# A nanobody against the UPF0235 protein HT051_01075

The target is the bacterial UPF0235 protein HT051_01075, and the binder is a nanobody. Every structure and effect described here is predicted, and none comes from a binding measurement. Residues are numbered sequentially along each chain, not by an antibody scheme.

Target sequence: MLAVRLTPKSSRDGVDGAELHGEETYLKARVRALPSEGAANKALEKLIAKWLRVPGSSVSVAQGGKSRLKQVKIDGDPEELASKIEALLAS

Starting design: EVQLVESGGGLVQAGGSLGLSCSASGLPVSINTVGWYRQAPGKQREFVARILLHDKTIYADTVKGRFTISRDNAKNTVYLQMNSLKPEDTAVYYCSSRFFKSETYWGQGTLVTVSS

In silico complex, binder last:
Amino acid sequence: MLAVRLTPKSSRDGVDGAELHGEETYLKARVRALPSEGAANKALEKLIAKWLRVPGSSVSVAQGGKSRLKQVKIDGDPEELASKIEALLAS
Amino acid sequence: EVQLVESGGGLVQAGGSLGLSCSASGLPVSINTVGWYRQAPGKQREFVARILLHDKTIYADTVKGRFTISRDNAKNTVYLQMNSLKPEDTAVYYCSSRFFKSETYWGQGTLVTVSS
């Protein structure tokens, strides 16, 4: 599960890095999609799949439906995914 | 496959210093929440120190000012420098790591004994 703070109705789709919320780390993401639950969640899934270069079917919003604070499930090897995320955030 | 291995434990006299290491494999430490916890015989495991994103640190009141948590991303290793040690610091020290609110991984622990 990947914790994400989503900003909908943005001028662009993108991942803006990581931030703390309390003592927990969240990925910052923005999408152009309107804040309706289905549209923003679908756009987030597509954005994360593109960012990680994984199949879109492997990415789903598991928790946080209407909230900006999402839990995103990503199927795959957790070691590979964590290494990929670290590398992307370091650049 | 994910492993956390603590090292650096041993016997030290009160007032002395000891540095602990937590080497991680399978997960990066650079963006993880990494913590140190300790458990003395007959007591519950207690929080000692935690290092967060951007090297923000949190300490238990009982160790604040004496212990320092840090990390070396190139070595994928987190450290706990313990100064001004007291007999009450005697415990098995455990490293923990968590990636983005996912599951928490634990090491097997390293024993620190502080003699009076």
């Amino acid at each position: 599960m990947l914790a994400v703070r989503l900003t909908p109705k943005s001028s662009r789709d993108g991942v803006d890095g990581a931030e703390l919320h309390g003592e927990e780390t969240y990925l910052k993401a923005r999408v152009r999609a309107l804040p309706s639950e289905g549209a923003a969640n679908k756009a987030l899934e597509k954005l994360i799949a593109k960012w990680l270069r994984v199949p879109g079917s492997s990415v789903s919003v598991a928790q946080g439906g209407k909230s900006r604070l999402k839990q995103v499930k990503i199927d795959g090897d957790p070691e590979e995914l964590a290494s990929k995320i670290e590398a992307l955030l370091a650049s | 496959e994910v492993q956390l291995v603590e090292s650096g434990g041993g016997l030290v006299q009160a007032g002395g210093s000891l540095g602990l290491s937590c080497s991680a494999s399978g997960l990066p430490v650079s963006i993880n929440t990494v913590g140190w916890y300790r458990q003395a015989p007959g007591k519950q495991r207690e929080f000692v120190a935690r290092i967060l994103l951007h090297d923000k640190t949190i300490y238990a009141d009982t160790v604040k000012g004496r212990f320092t948590i840090s990390r070396d991303n190139a070595k994928n290793t987190v450290y706990l420098q313990m100064n001004s040690l007291k007999p009450e610091d005697t415990a098995v020290y455990y490293c923990s790591s968590r990636f983005f609110k996912s599951e928490t991984y634990w090491g097997q622990g390293t024993l620190v004994t502080v003699s009076s």

The starting design lies across a helix and several strands of the target. Binder P28, S30 and I31 in CDR1 meet E86 on the helix, while framework E1 and V2 sit near target E79. CDR2 covers target A18 to L20, and its R50 forms a salt bridge with target E23. In CDR3, R98 pairs with target E24, F99 rests on the helix, and F100 and K101 lie against the strands. Each mutant is made from, and compared with, the best design so far, called the working design.

Mutant 1. Owing to F to Y at position 99 and F to Q at position 100, the complex is predicted to weaken greatly. F99 packs against target A82 and I85, and F100 against target L2, T25, Y26 and L27, but the mutant has no reliable pose. Both mutations bring polar groups to a largely nonpolar surface, a likely cost.

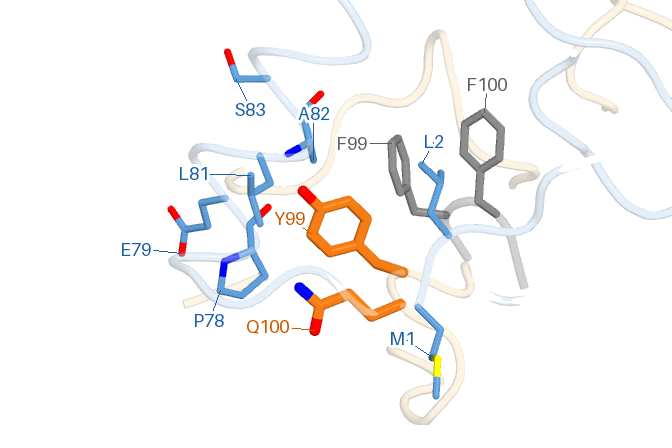
F to Y at 99 and F to Q at 100, overlaid on the earlier pose near target L2, L81 and A82, with old side chains gray, new ones orange and target residues blue. In every panel, a dashed line is a polar contact in that particular model; the description keeps to bonds found in a majority of the models.

Mutant 2. The binder is altered by T to N at position 33 and S to R at position 102. Its predicted grip is thereby loosened sharply. T33 only grazes target E23 and T25, and S102 target M1. The mutant cannot be placed with confidence, which such faint contacts do not explain.

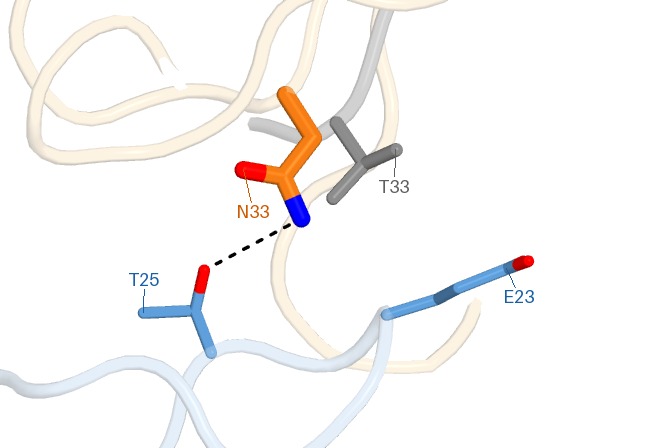
T to N at 33, beside target E23 and T25.

Mutant 3. The predicted binding outcome for I to F at position 31 and K to G at position 101 is a gain. I31 contacts only target E86, whereas the larger ring also reaches A18 and L89. Glycine gives up most of the lysine's packing on target A3 and E24, but neighboring F100 gains a backbone-to-backbone hydrogen bond with A3, perhaps because the loop can settle closer. Either mutation may be responsible, and both enter the working design.

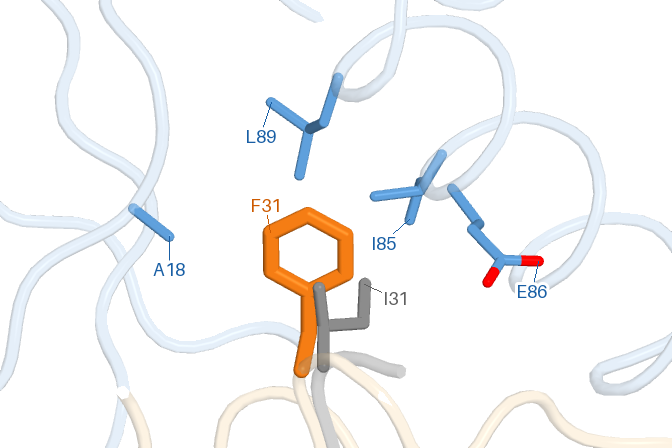
I to F at 31, with target A18, E86 and L89.

Mutant 4. When S to P at position 30 and L to G at position 52 are modeled, the complex is strongly destabilized. No dependable pose emerges. Proline lacks the hydroxyl that can bond to target E86, and glycine has no side chain to replace leucine against target L20 and E23.

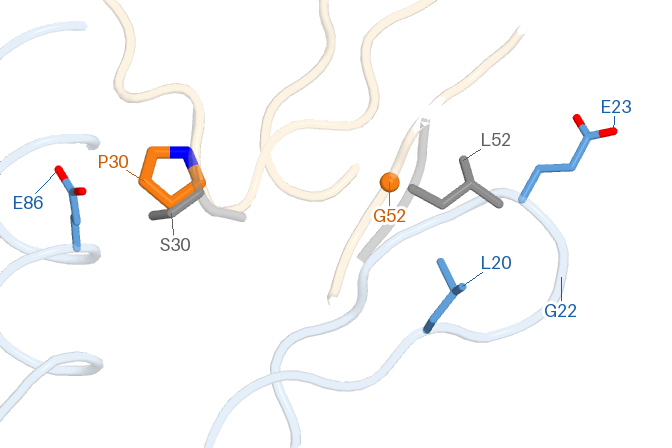
S to P at 30 and L to G at 52, near target L20, E23 and E86.

Mutant 5. With S to H at position 30 and F to L at position 31, the complex is expected to hold about as before. Histidine trades the hydrogen bond to target E86 for packing. Leucine loses target A18 but keeps E86 and L89, and its backbone bonds to target T25. These exchanges may cancel, and the working design keeps S30 and F31.

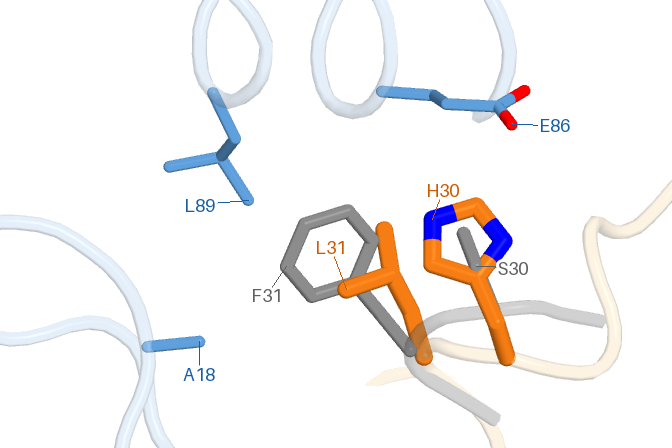
S to H at 30 and F to L at 31, with target A18, E86 and L89.

Mutant 6. The binder is altered by R to K at position 98 and S to L at position 102, and its modeled grip loosens. Lysine preserves the salt bridge to target E24 but not arginine's packing, so charge alone may be insufficient. L102 merely brushes target M1, L2, P78 and A82.

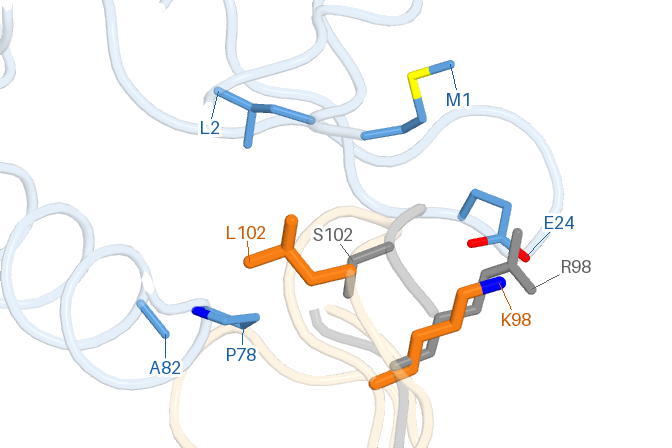
R to K at 98 and S to L at 102, near target L2, E24 and P78.

Mutant 7. For P to K at position 28 and R to N at position 98, the predicted outcome is a loss. Short, neutral asparagine drops both the salt bridge and the packing with target E24. K28 adds a backbone hydrogen bond to target E86, but binder S30 loses its own bond there, and F31 leaves target A18.

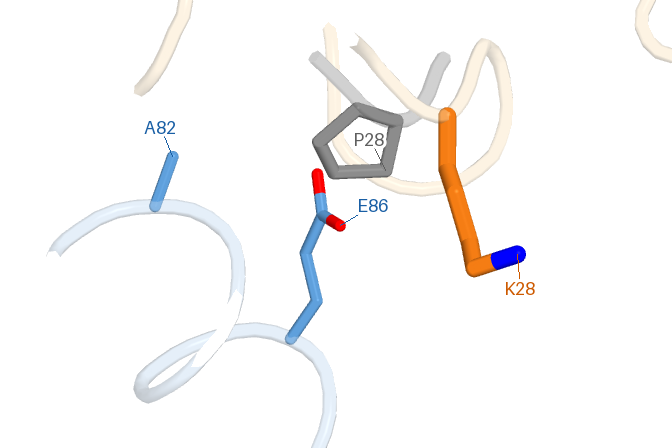
P to K at 28, beside target A82 and E86.

Mutant 8. When L to F at position 52 and G to D at position 101 are modeled, the complex is destabilized. F52 touches target L20 and E23, as leucine does. Aspartate puts a negative charge near target E24, and binder F100 loses its backbone bond to target A3, making position 101 the likelier cause.

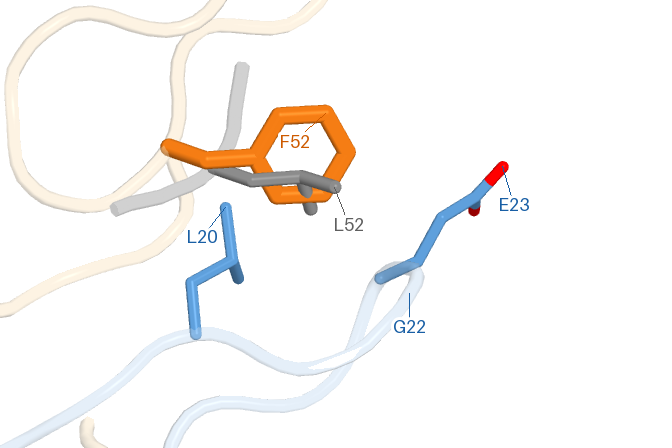
L to F at 52, with target L20, G22 and E23.

Mutant 9. Owing to N to S at position 32 and L to Y at position 52, the complex is predicted to strengthen greatly. Neither residue at 32 makes lasting contact. Tyrosine retains target L20 and E23, while binder K56 and I58 lose their contacts with those residues. A ring with a polar tip plausibly suits this mixed greasy and acidic patch, though the contacts do not explain so large a gain. Both mutations are carried forward.

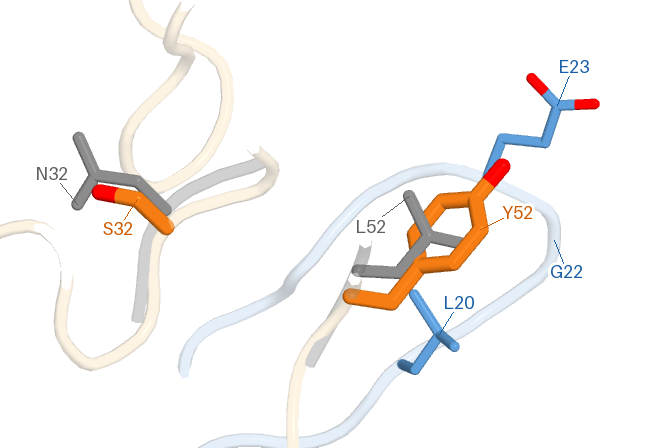
N to S at 32 and L to Y at 52, near target L20, G22 and E23.

Mutant 10. The binder is altered by F to I at position 31 and Y to L at position 52, and its predicted grip slackens. Isoleucine no longer reaches target L89, while leucine keeps tyrosine's partners. Elsewhere, backbone bonds from binder V2 to target E79 and from binder G101 to target E24 disappear. S32 is still present, so it cannot maintain the predicted binding without this pair of rings.

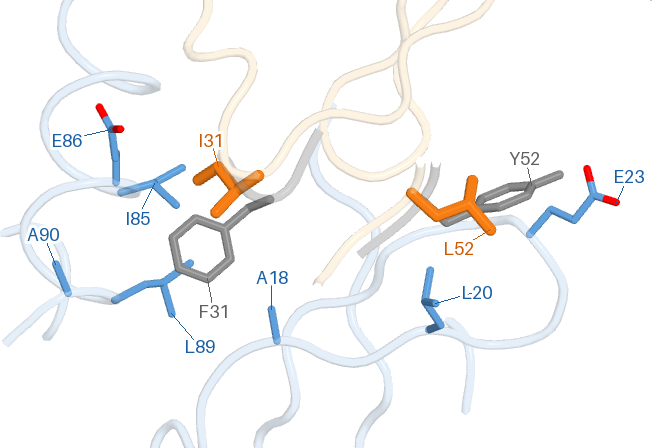
F to I at 31 and Y to L at 52, with target L20, E23, E86 and L89.

Mutant 11. The computed outcome for Y to G at position 52 and L to F at position 53 is a heavy loss. Glycine abandons target L20 and E23, and F53 keeps target A18 and E19 but swaps L20 for T25. As in mutant 4, emptying position 52 probably costs important packing.

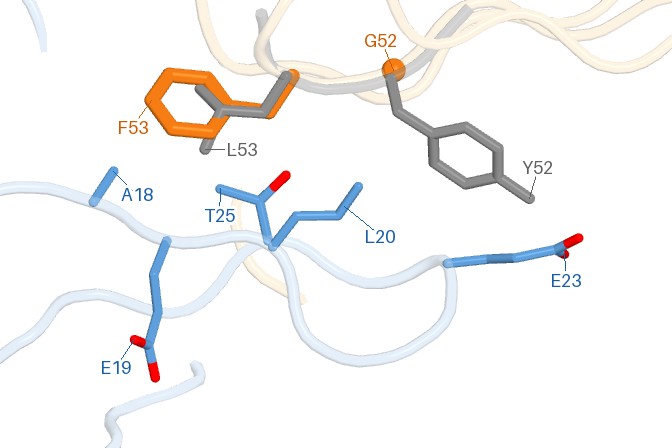
Y to G at 52 and L to F at 53, along target A18, E19, L20, E23 and T25.

Mutant 12. When P to Q at position 28 and R to K at position 50 are modeled, the complex is greatly destabilized. K50 retains the salt bridge to target E23. Q28 gains a backbone bond to target E86 but leaves A82, while binder S30 loses its hydrogen bond and F100 slips off target I85. Proline's rigid ring may help seat CDR1 on the helix.

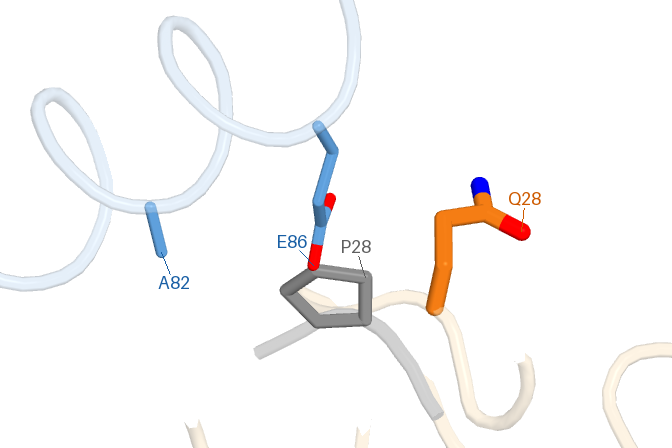
P to Q at 28, beside target A82 and E86.

Mutant 13. Owing to G to D at position 26 and F to H at position 99, predicted binding falls steeply. The mutant has no trustworthy pose. G26 just skims target E79, which could repel an aspartate, and histidine is a more polar partner for target A82 and I85.

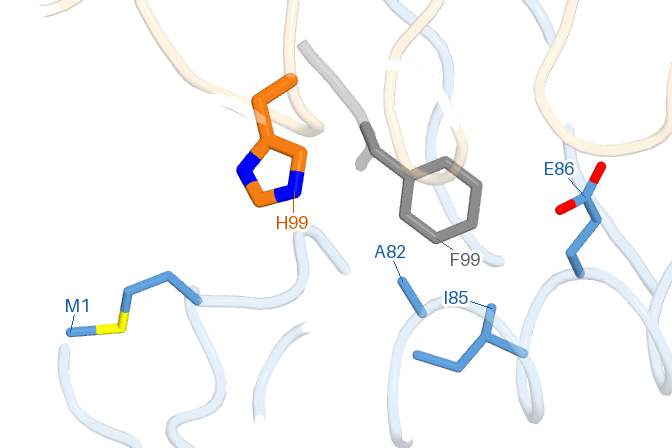
F to H at 99, with target A82, I85 and E86.

Mutant 14. The binder is altered by F to I at position 31 and F to L at position 99. Its expected grip is thereby loosened considerably. I31 contacts target I85, E86 and L89 here, but L99 keeps only target A82 and loses I85. Position 99 seems to need phenylalanine's size and shape as well as its hydrophobicity.

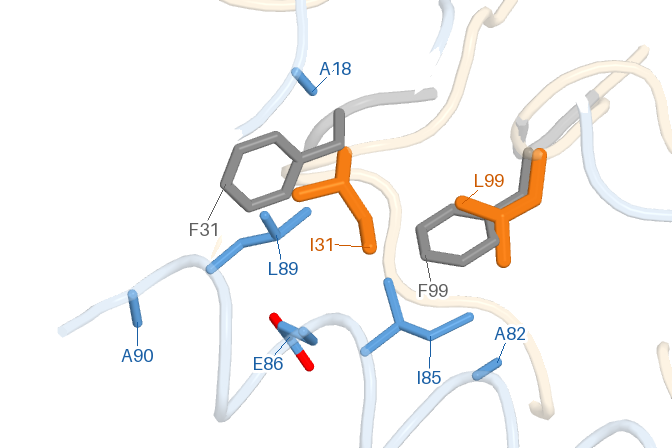
F to I at 31 and F to L at 99, along target A82, I85, E86 and L89.

Mutant 15. For L to I at position 27 and G to L at position 101, the predicted result is a loss. I27 gives up a faint touch on target A82. L101 packs against target M1, A3, E24 and Q71, yet glycine's backbone bond to E24 goes, as does that of binder F100 to A3. Backbone pairing appears to matter more here than extra packing.

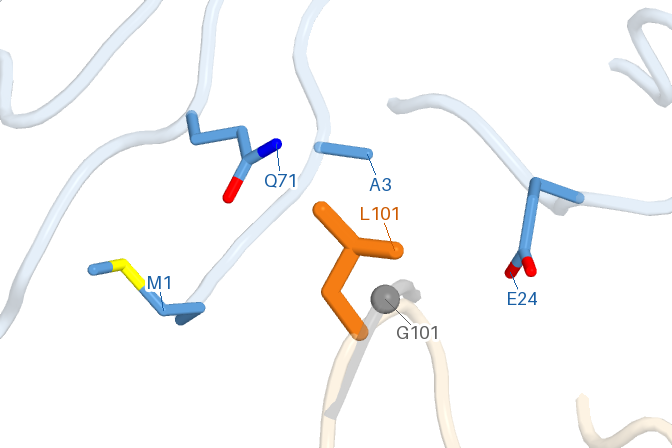
G to L at 101, among target M1, A3, E24 and Q71.

Mutant 16. When P to K at position 28 and S to R at position 30 are modeled, the complex is severely destabilized. Neither positive charge forms a salt bridge with target E86. K28 still packs there but loses target A82, and R30 exchanges serine's hydrogen bond for a glancing contact with target A90.

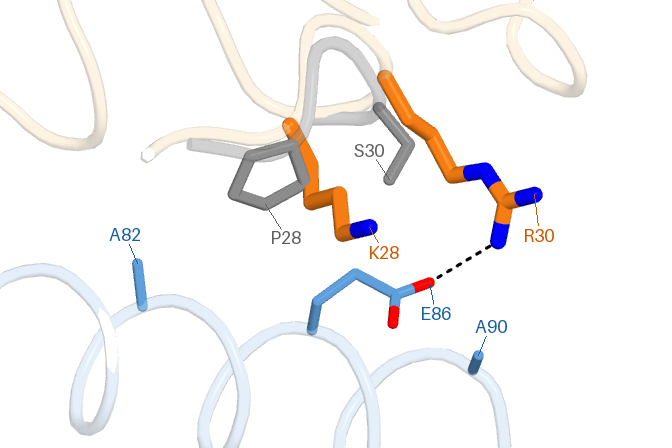
P to K at 28 and S to R at 30, near target A82, E86 and A90.

Mutant 17. Owing to F to H at position 31 and F to I at position 99, the complex is predicted to weaken drastically. No credible pose is found. Histidine is probably too polar for target L89, and branched isoleucine may fit target A82 and I85 less well than a flat ring.

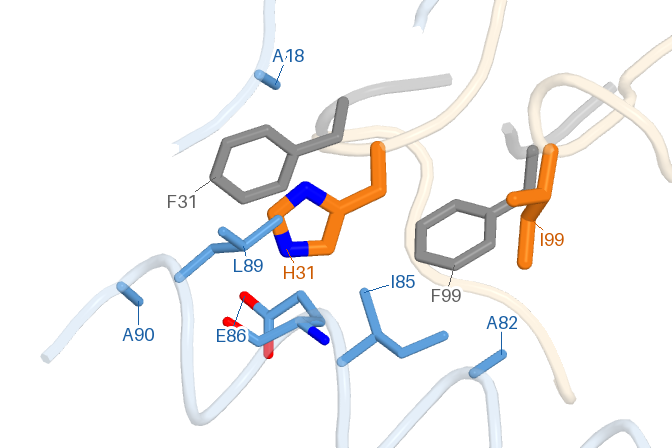
F to H at 31 and F to I at 99, overlaid on the earlier pose near target A82, I85 and L89.

Mutant 18. The binder is altered by L to H at position 27 and S to F at position 102, and its predicted grip tightens. H27 makes no lasting contact, and binder S30 trades its hydrogen bond to target E86 for packing. Where serine only grazes target M1, F102 packs against target L2, L81 and I85, which leucine does not achieve in mutant 6. Covering this nonpolar patch is the likelier source of the gain, and both mutations are kept.

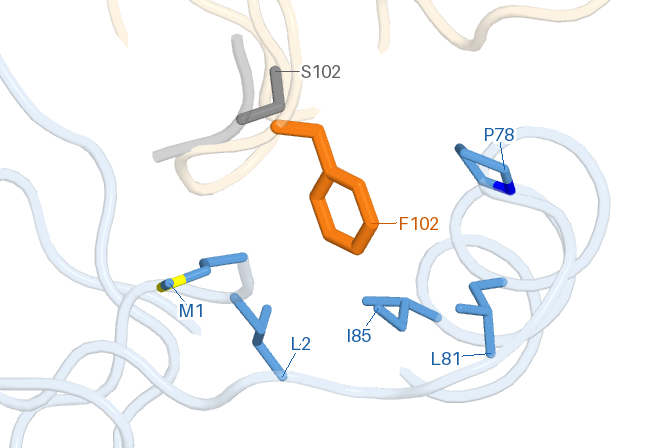
S to F at 102, with target L2, L81 and I85.

Mutant 18 is the best design overall. It differs from the start at H27, F31, S32, Y52, G101 and F102, has a confidently modeled interface, and is predicted to bind far better.

Final design: EVQLVESGGGLVQAGGSLGLSCSASGHPVSFSTVGWYRQAPGKQREFVARIYLHDKTIYADTVKGRFTISRDNAKNTVYLQMNSLKPEDTAVYYCSSRFFGFETYWGQGTLVTVSS

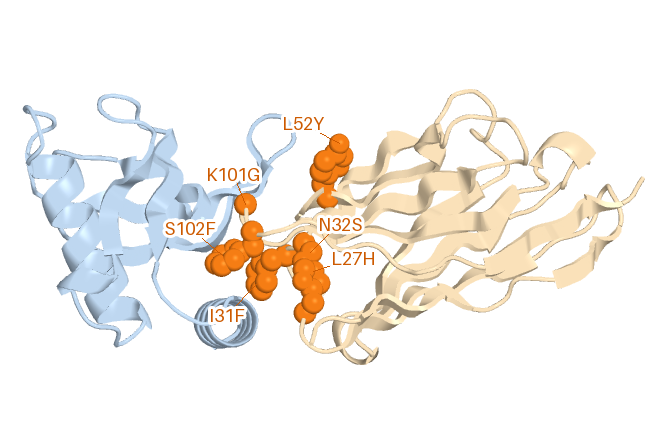
The final complex, with the target pale blue, the binder pale orange and side chains that differ from the start as orange spheres.

Because the mutations come in pairs, preferences at single positions remain inferences. The predictions favor phenylalanines at binder positions 99, 100 and 102, covering the nonpolar surface formed by target L2, L27, A82, L81 and I85. They favor a hydrophobic residue at 31 that reaches target L89, phenylalanine or perhaps leucine, with proline at 28 against the helix. Glycine at 101 appears to allow backbone bonds to target A3 and E24.

On the acidic side, the predictions favor arginines at 50 and 98 for target E23 and E24. Tyrosine at 52 packs against target L20 and, in the final model, also hydrogen-bonds to E23, with binder L53 alongside. They argue against polar or smaller replacements at 99 and 100, glycine at 52, side chains at 101, acids near target E24 or E79, and adding positive charge to CDR1 simply because target E86 is close.